# Reading Substitutions in a Minibinder Against a DUF1330 Protein

The target is a DUF1330 domain-containing protein from Actinomycetes.

Target sequence: MSAYVVIDLDVADAEGFQQYIDGVTPLIDKVGARNILVDPGTETLEGDWNPPTLVIHEFPSKQAVLDFWNSPEYEPYKDLRRKYSTVKVVVAEAN

Starting binder: SDAEKASKVENFMVRFVVLLSEIARAVATEKLSEADKERHTREILEGFRETLAAMKKAAGGNKELFEKAEAKLIEYRDEVLEMVREAN

Predicted structure:
């Protein structure tokens, strides 16, 4: 059962954030995840939620997301990401 | 505000950076036909044009902000275009 990581992303430094992307891309590829969208132009239809950029990745399962998120390989990239961006992240299961 | 404009410009740049990363990975791991190379070149140039237009609008007349971001995009664009050209 696929899972989706939904990310409210605010990038402060795209050049620095590129370092993060370059580092995590092999890790994301290895777990079989894929990018669904990166949208810096979303329009709010209702409610007080205005993501500067919305990012969605599909993973093979919710457990795969949790394993990746808590993995020793990803851990150092959390600090790199936090240096160049701010995020709010949730994982949701597909039906 | 100038801070909000800068943040929006950076966010549009990230979309292009993600596109470029996906293409760079494909170039590094796949055997590309000449048609594949042409398709990737077209994707990069179209993505660049779209991103530049969006960044110009987001900069809201702040010429220095736009020009600085444009220079970075050109550098990113040219690096991956060369990878596509030299693939295989």
């Amino acid at each position: 059962m696929s899972a989706y990581v939904v990310i409210d992303l605010d990038v402060a430094d795209a050049e620095g954030f590129q370092q993060y992307i370059d580092g995590v891309t092999p890790l994301i590829d290895k777990v079989g995840a894929r990018n669904i969208l990166v949208d810096p132009g979303t329009e709010t239809l209702e409610g007080d939620w205005n993501p500067p950029t919305l990012v969605i990745h599909e993973f093979p399962s919710k457990q795969a997301v949790l394993d990746f998120w808590n993995s020793p390989e990803y851990e150092p990239y959390k600090d790199l990401r936090r240096k160049y961006s701010t995020v709010k992240v949730v994982v949701a299961e597909a039906n | 505000s100038d801070a909000e404009k800068a943040s929006k410009v950076e966010n549009f740049m990230v979309r292009f950076v993600v596109l470029l990363s996906e293409i760079a990975r494909a170039v590094a791991t796949e055997k590309l036909s000449e048609a594949d190379k042409e398709r990737h070149t077209r994707e990069i140039l179209e993505g660049f044009r779209e991103t530049l237009a969006a960044m110009k609008k987001a900069a809201g007349g702040n010429k220095e902000l736009f020009e600085k971001a444009e220079a970075k995009l050109i550098e990113y664009r040219d690096e991956v275009l060369e990878m596509v050209r030299e693939a295989n």

Every structure and binding outcome here is predicted by computation, not measured.

## Mutant 1: binder position 22

Glu22, on the binder's first helix, only grazes target Asn35. What does threonine in place of Glu22 do?

Result: The mutant is inferior by the score, so the starting design remains the incumbent, the best so far. No reliable pose emerges, which so faint a contact does not explain.

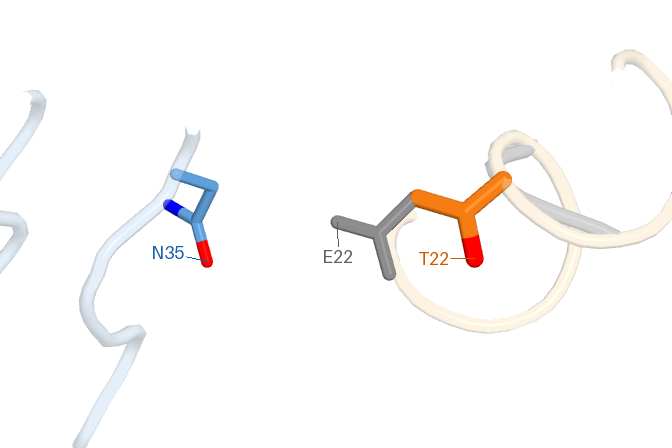
Threonine (orange) overlaid on binder Glu22 (gray), with target Asn35 (blue). Only one of the repeated predictions is pictured each time, with dashes for its possible hydrogen bonds; only those that persist from model to model count as bonds in the text.

## Mutant 2: binder positions 11 and 18

Asn11 hydrogen-bonds to the target's Thr53 and Val11 backbone and touches its Pro52, while Val18 meets target Val38. How do tyrosine in place of Asn11 and methionine in place of Val18 fare?

Result: By the score, the pair is far inferior. The binder cannot be placed with confidence, and either larger side chain might crowd the interface.

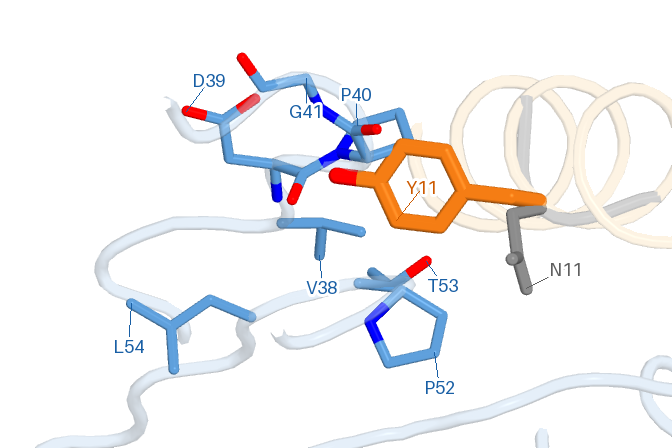
Tyrosine overlaid on binder Asn11, near target Pro40, Pro52 and Thr53.

## Mutant 3: binder position 7

Ser7 hydrogen-bonds to target Asp10. What follows from lysine in place of Ser7?

Result: This mutant is inferior by the score, and its pose is uncertain. Despite lysine's complementary charge, a short hydroxyl may fit better beside the aspartate.

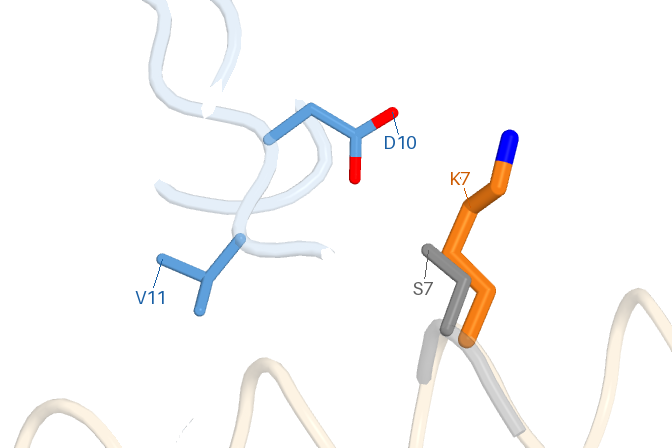
Lysine in place of binder Ser7, with target Asp10 and Val11.

## Mutant 4: binder positions 10 and 17

Glu10 hydrogen-bonds to the target's Ala14 backbone, close to its similarly charged Asp13, and Val17 rests against target Gln18. What about leucine in place of Glu10 and methionine in place of Val17?

Result: The combination scores as far inferior and has no dependable pose. The lost hydrogen bond may matter, but the two effects cannot be separated.

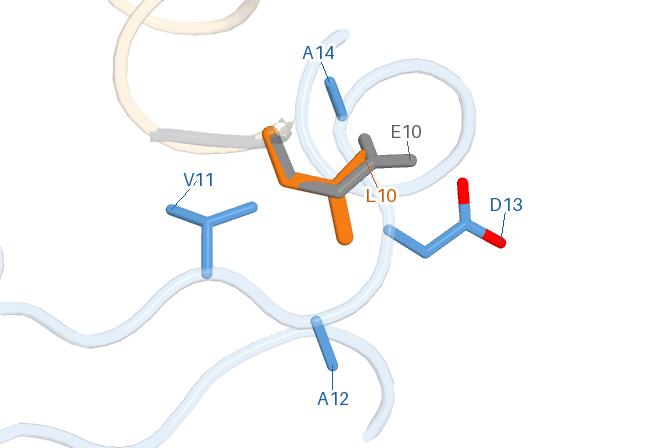
Leucine overlaid on binder Glu10, near target Asp13 and Ala14.

## Mutant 5: binder position 76

Tyr76, on the third helix, lies against target Gln18. How does tryptophan in place of Tyr76 compare?

Result: Superior by the score, it becomes the incumbent. Trp76 covers target Ala14 and Glu15, probably helped by its broader ring. Elsewhere, binder Phe12, Val17 and Ser21 gain contacts with target Gly41, Ile21 and Asp22, respectively.

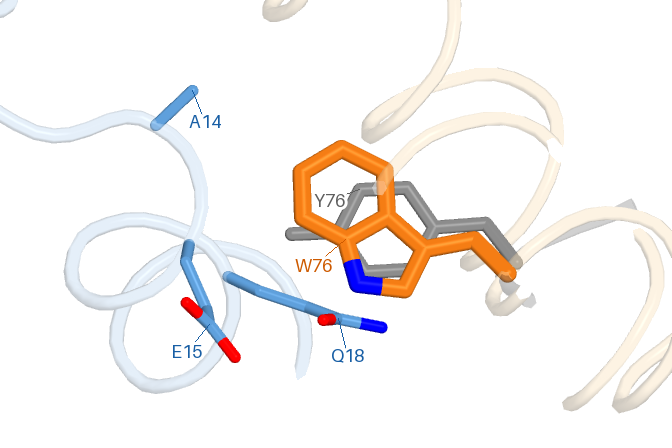
Tryptophan in place of binder Tyr76, with target Ala14, Glu15 and Gln18.

## Mutant 6: binder position 24

Ala24, on the first helix, has no lasting contact with the target. What happens with lysine in place of Ala24?

Result: The mutant is far superior by the score, and Lys24 joins Trp76 in the incumbent. It forms a salt bridge with target Asp22, apparently supplying reach and charge that alanine lacks. Binder Ser21 also gains a hydrogen bond to the target's Ile21 backbone.

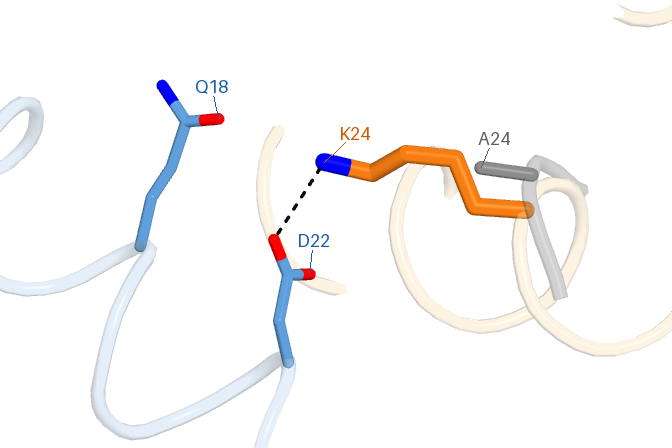
Lysine in place of binder Ala24, with target Gln18 and Asp22.

## Mutant 7: binder position 25

Arg25 lies along target Thr25 and Pro26 and forms a salt bridge with target Asp29. What comes of threonine in place of Arg25?

Result: It is far inferior by the score. The pose changes and this position loses steady contact, plausibly because threonine is short and uncharged.

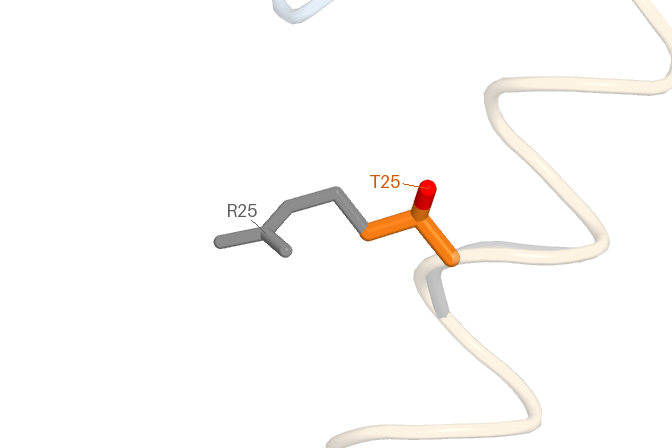
Threonine in place of binder Arg25, with the binders overlaid.

## Mutant 8: binder position 76

In the incumbent, Trp76 touches target Ala14, Glu15 and Gln18. With Lys24 present, how does tyrosine in place of Trp76 fare?

Result: The reversal is inferior by the score. Tyrosine touches target Glu15 and hydrogen-bonds to its backbone, but binder Val17 leaves target Ile21. Broad packing seems worth more than the added bond.

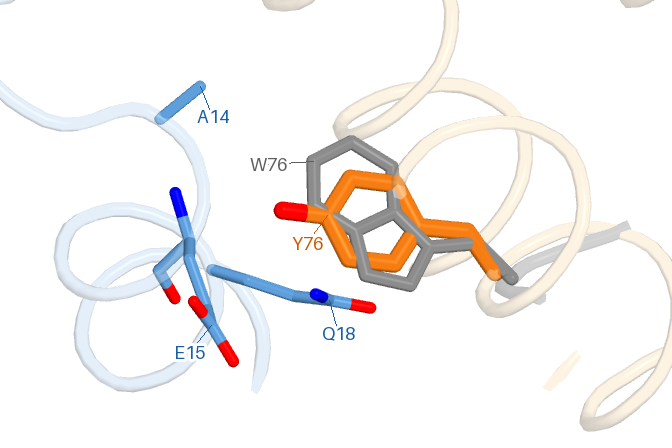
Tyrosine in place of binder Trp76, with target Ala14, Glu15 and Gln18.

## Mutant 9: binder positions 12 and 25

Phe12 covers target Pro40 and Gly41, and Arg25 pairs with target Asp29. What do alanine in place of Phe12 and threonine in place of Arg25 do together?

Result: The score marks them as far inferior. Neither holds a contact in the altered pose. The threonine is already costly alone, so alanine's share is unclear.

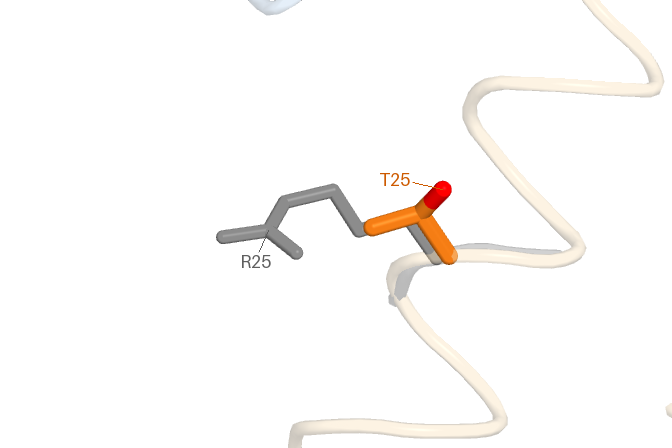
Overlaid binders showing threonine in place of Arg25.

## Mutant 10: binder positions 15 and 76

Arg15 touches target Val38 and Pro40, hydrogen-bonds to the former's backbone and forms a salt bridge with target Asp39. Trp76 spans target Ala14, Glu15 and Gln18. What about valine in place of both Arg15 and Trp76?

Result: This pair is inferior by the score. Val15 keeps only target Pro40, and Val76 just brushes target Gln18. Either loss could contribute.

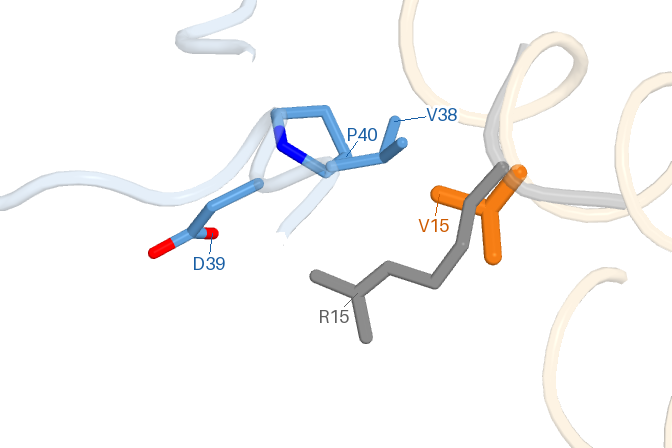
Valine in place of binder Arg15, with target Val38, Asp39 and Pro40.

## Mutant 11: binder position 10

Glu10 still bonds to the target's Ala14 backbone beside its acidic Asp13. What does tyrosine in place of Glu10 bring?

Result: The two designs are about level by the score, and the incumbent stays. Tyr10 meets target Asn35 and Ile36 in a different pose, so similar scores can conceal different interfaces.

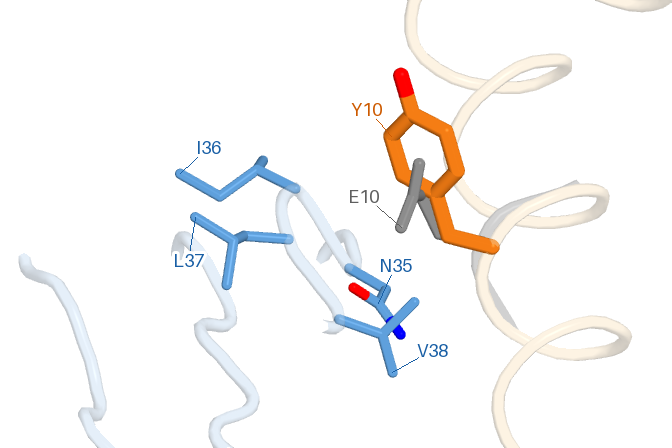
Tyrosine in place of binder Glu10, overlaid, with target Asn35 and Ile36.

## Mutant 12: binder positions 13 and 24

Met13 skims target Ala14, and Lys24 pairs with target Asp22. How do leucine in place of Met13 and asparagine in place of Lys24 compare?

Result: By the score, they are far inferior. Leu13 settles against target Ala14, but Asn24 has no steady partner, and binder Ser21 loses its bond to the target backbone. The missing salt bridge is a likely cause, though it is not isolated here.

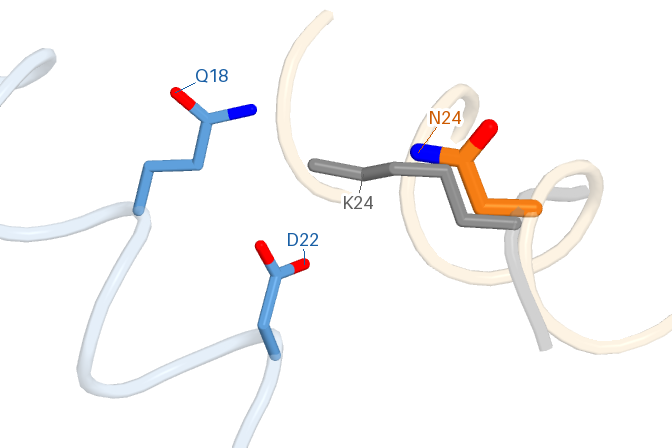
Asparagine in place of binder Lys24, with target Gln18 and Asp22.

## Mutant 13: binder positions 13 and 72

Met13 and the third helix's Lys72 lightly touch target Ala14 and Glu15, respectively. What follows from isoleucine in place of Met13 and arginine in place of Lys72?

Result: The mutant scores as inferior. The binder sits differently, with Ile13 against target Val38 and Arg72 just reaching it. The faint original contacts do not explain the move.

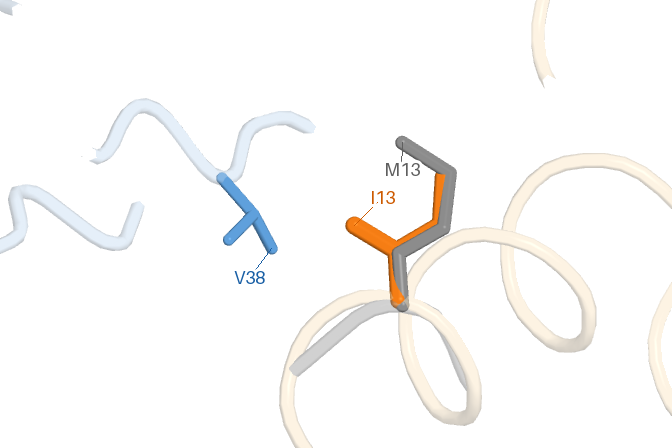
Isoleucine in place of binder Met13, overlaid, with target Val38.

## Mutant 14: binder position 11

Asn11 now hydrogen-bonds to the target's Asp10, Thr53 and Val11 backbone. What does tyrosine in place of Asn11 do alone?

Result: It is far inferior by the score, with no trustworthy pose. A bulky ring probably cannot reproduce the small amide's hydrogen bonds, which also fits mutant 2.

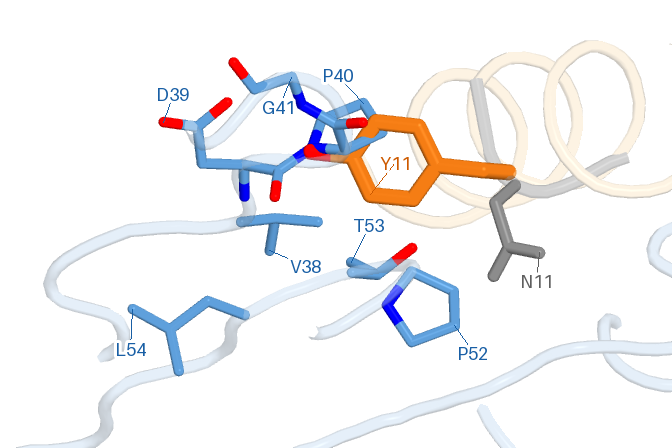
Tyrosine overlaid on binder Asn11, beside target Pro40, Pro52 and Thr53.

## Mutant 15: binder position 12

Phe12 rests on the target's loop at Pro40 and Gly41. How does asparagine in place of Phe12 fare?

Result: The score places it as far inferior. The pose changes and Asn12 has no stable contact, suggesting that the proline ring favors a nonpolar neighbor.

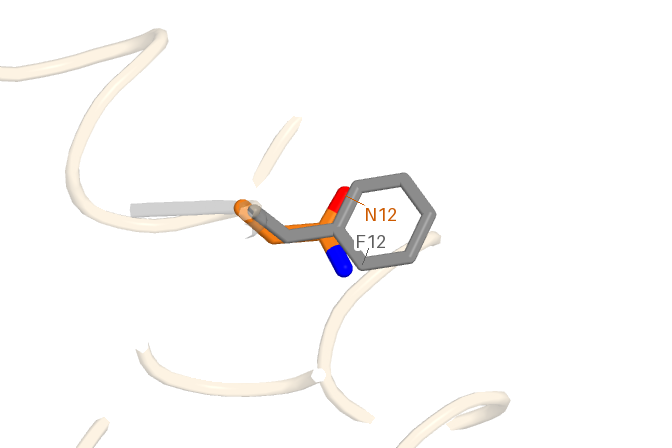
Asparagine in place of binder Phe12, with the binders overlaid.

## Mutant 16: binder positions 12 and 21

Phe12 covers that same loop, while Ser21 hydrogen-bonds to the target's Asp22, Thr25 and Ile21 backbone. What about alanine in place of Phe12 and glutamine in place of Ser21?

Result: Together they are far inferior by the score. In a changed pose, Ala12 lacks a steady partner, and Gln21 meets target Asp10, Val11, Pro52 and Thr53, formerly binder Asn11's site. Either substitution could have unsettled the original arrangement.

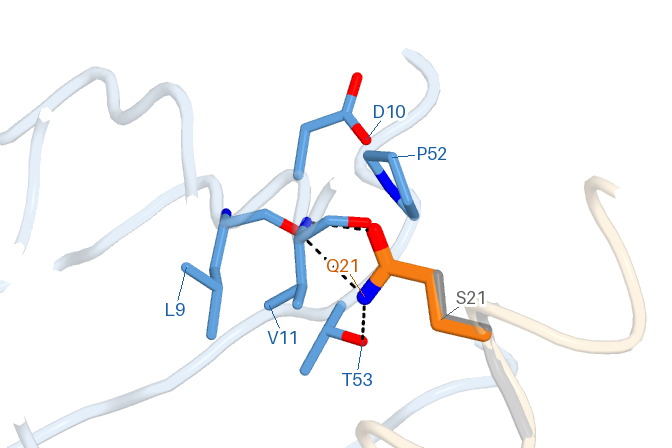
Glutamine in place of binder Ser21, overlaid, with target Asp10, Val11, Pro52 and Thr53.

## Mutant 17: binder position 76

Trp76 lies across the target's helix at Ala14, Glu15 and Gln18. What comes of leucine in place of Trp76?

Result: Leucine is inferior by the score. It scarcely reaches target Gln18, and binder Ser21 and Arg25 each lose a contact. Hydrophobicity without tryptophan's breadth seems insufficient.

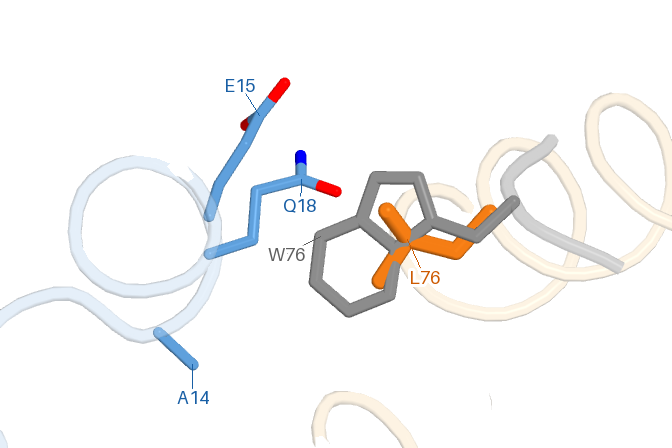
Leucine in place of binder Trp76, with target Ala14, Glu15 and Gln18.

## Mutant 18: binder positions 12 and 15

Phe12 touches target Pro40 and Gly41, and Arg15 engages target Val38, Asp39 and Pro40. What happens with valine in place of both Phe12 and Arg15?

Result: The pair is superior by the score, and both enter the incumbent. Each valine rests on target Pro40, and binder Glu10 gains contact with target Ala12. Compact nonpolar packing may offset the lost salt bridge, but neither substitution can be credited alone.

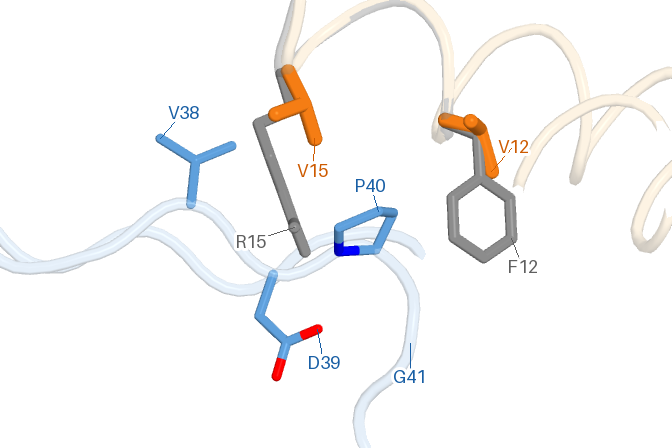
Valine in place of binder Phe12 and Arg15, with target Val38 through Gly41.

## Mutant 19: binder position 10

Glu10 now touches the target's Ala12 and bonds to its Ala14 backbone, still near its Asp13. How does tryptophan in place of Glu10 compare?

Result: By the score, it is far inferior. Trp10 contacts target Val11, Ala12 and Ala14, and binder Val14 gains target Phe17. The lost hydrogen bond may outweigh this packing in the present pose; tyrosine manages without it, but in another pose.

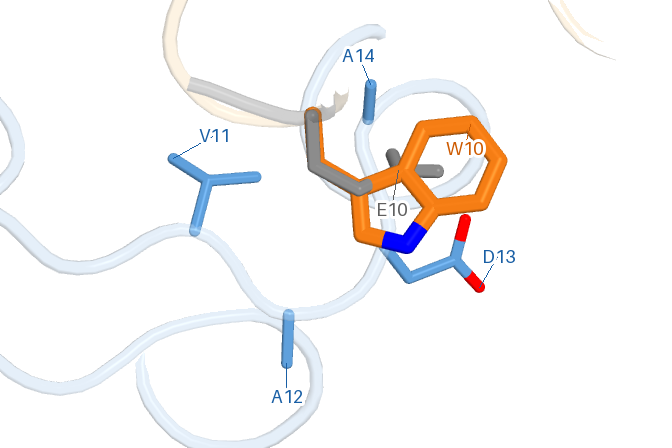
Tryptophan in place of binder Glu10, with target Val11 through Ala14.

## What the predictions favor

The best design is mutant 18, far superior to the start by the score and confidently modelled. It carries Val12, Val15, Lys24 and Trp76.

Final binder: SDAEKASKVENVMVVFVVLLSEIKRAVATEKLSEADKERHTREILEGFRETLAAMKKAAGGNKELFEKAEAKLIEWRDEVLEMVREAN

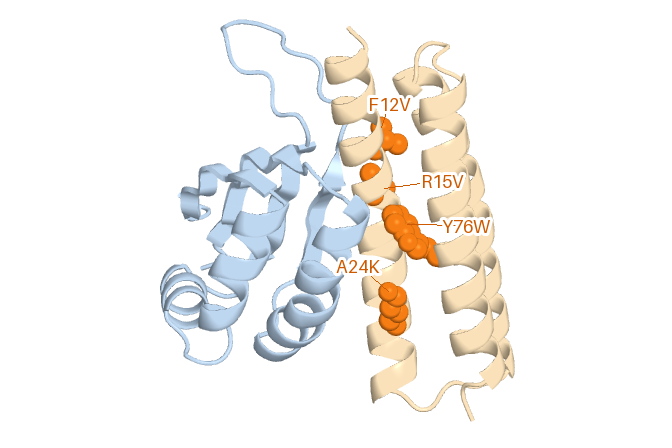
The final complex, with the target pale blue, the binder pale orange and side chains that differ from the start as orange spheres.

The binder's first helix carries most of the modelled interface. The predictions favor a small amide at position 11, bonding to target Asp10, Val11 and Thr53, and long positive side chains at 24 and 25, facing target Asp22 and Asp29. Binder Ser21 adds hydrogen bonds, while Val14, Val17 and Val18 add packing, though none is tested alone.

Against target Pro40, the predictions favor a nonpolar residue at binder position 12, with valines at both 12 and 15 the best combination tried. On the third helix, they prefer tryptophan's broad ring at 76, over target Ala14 and Glu15.

They disfavor a bulky ring at binder position 11, asparagine at 12, short neutral residues at 24 or 25 and smaller side chains at 76. Ser7, Glu10 and Glu22 are best kept on this evidence: although both glutamates sit near target acids, no replacement tried improves predicted binding.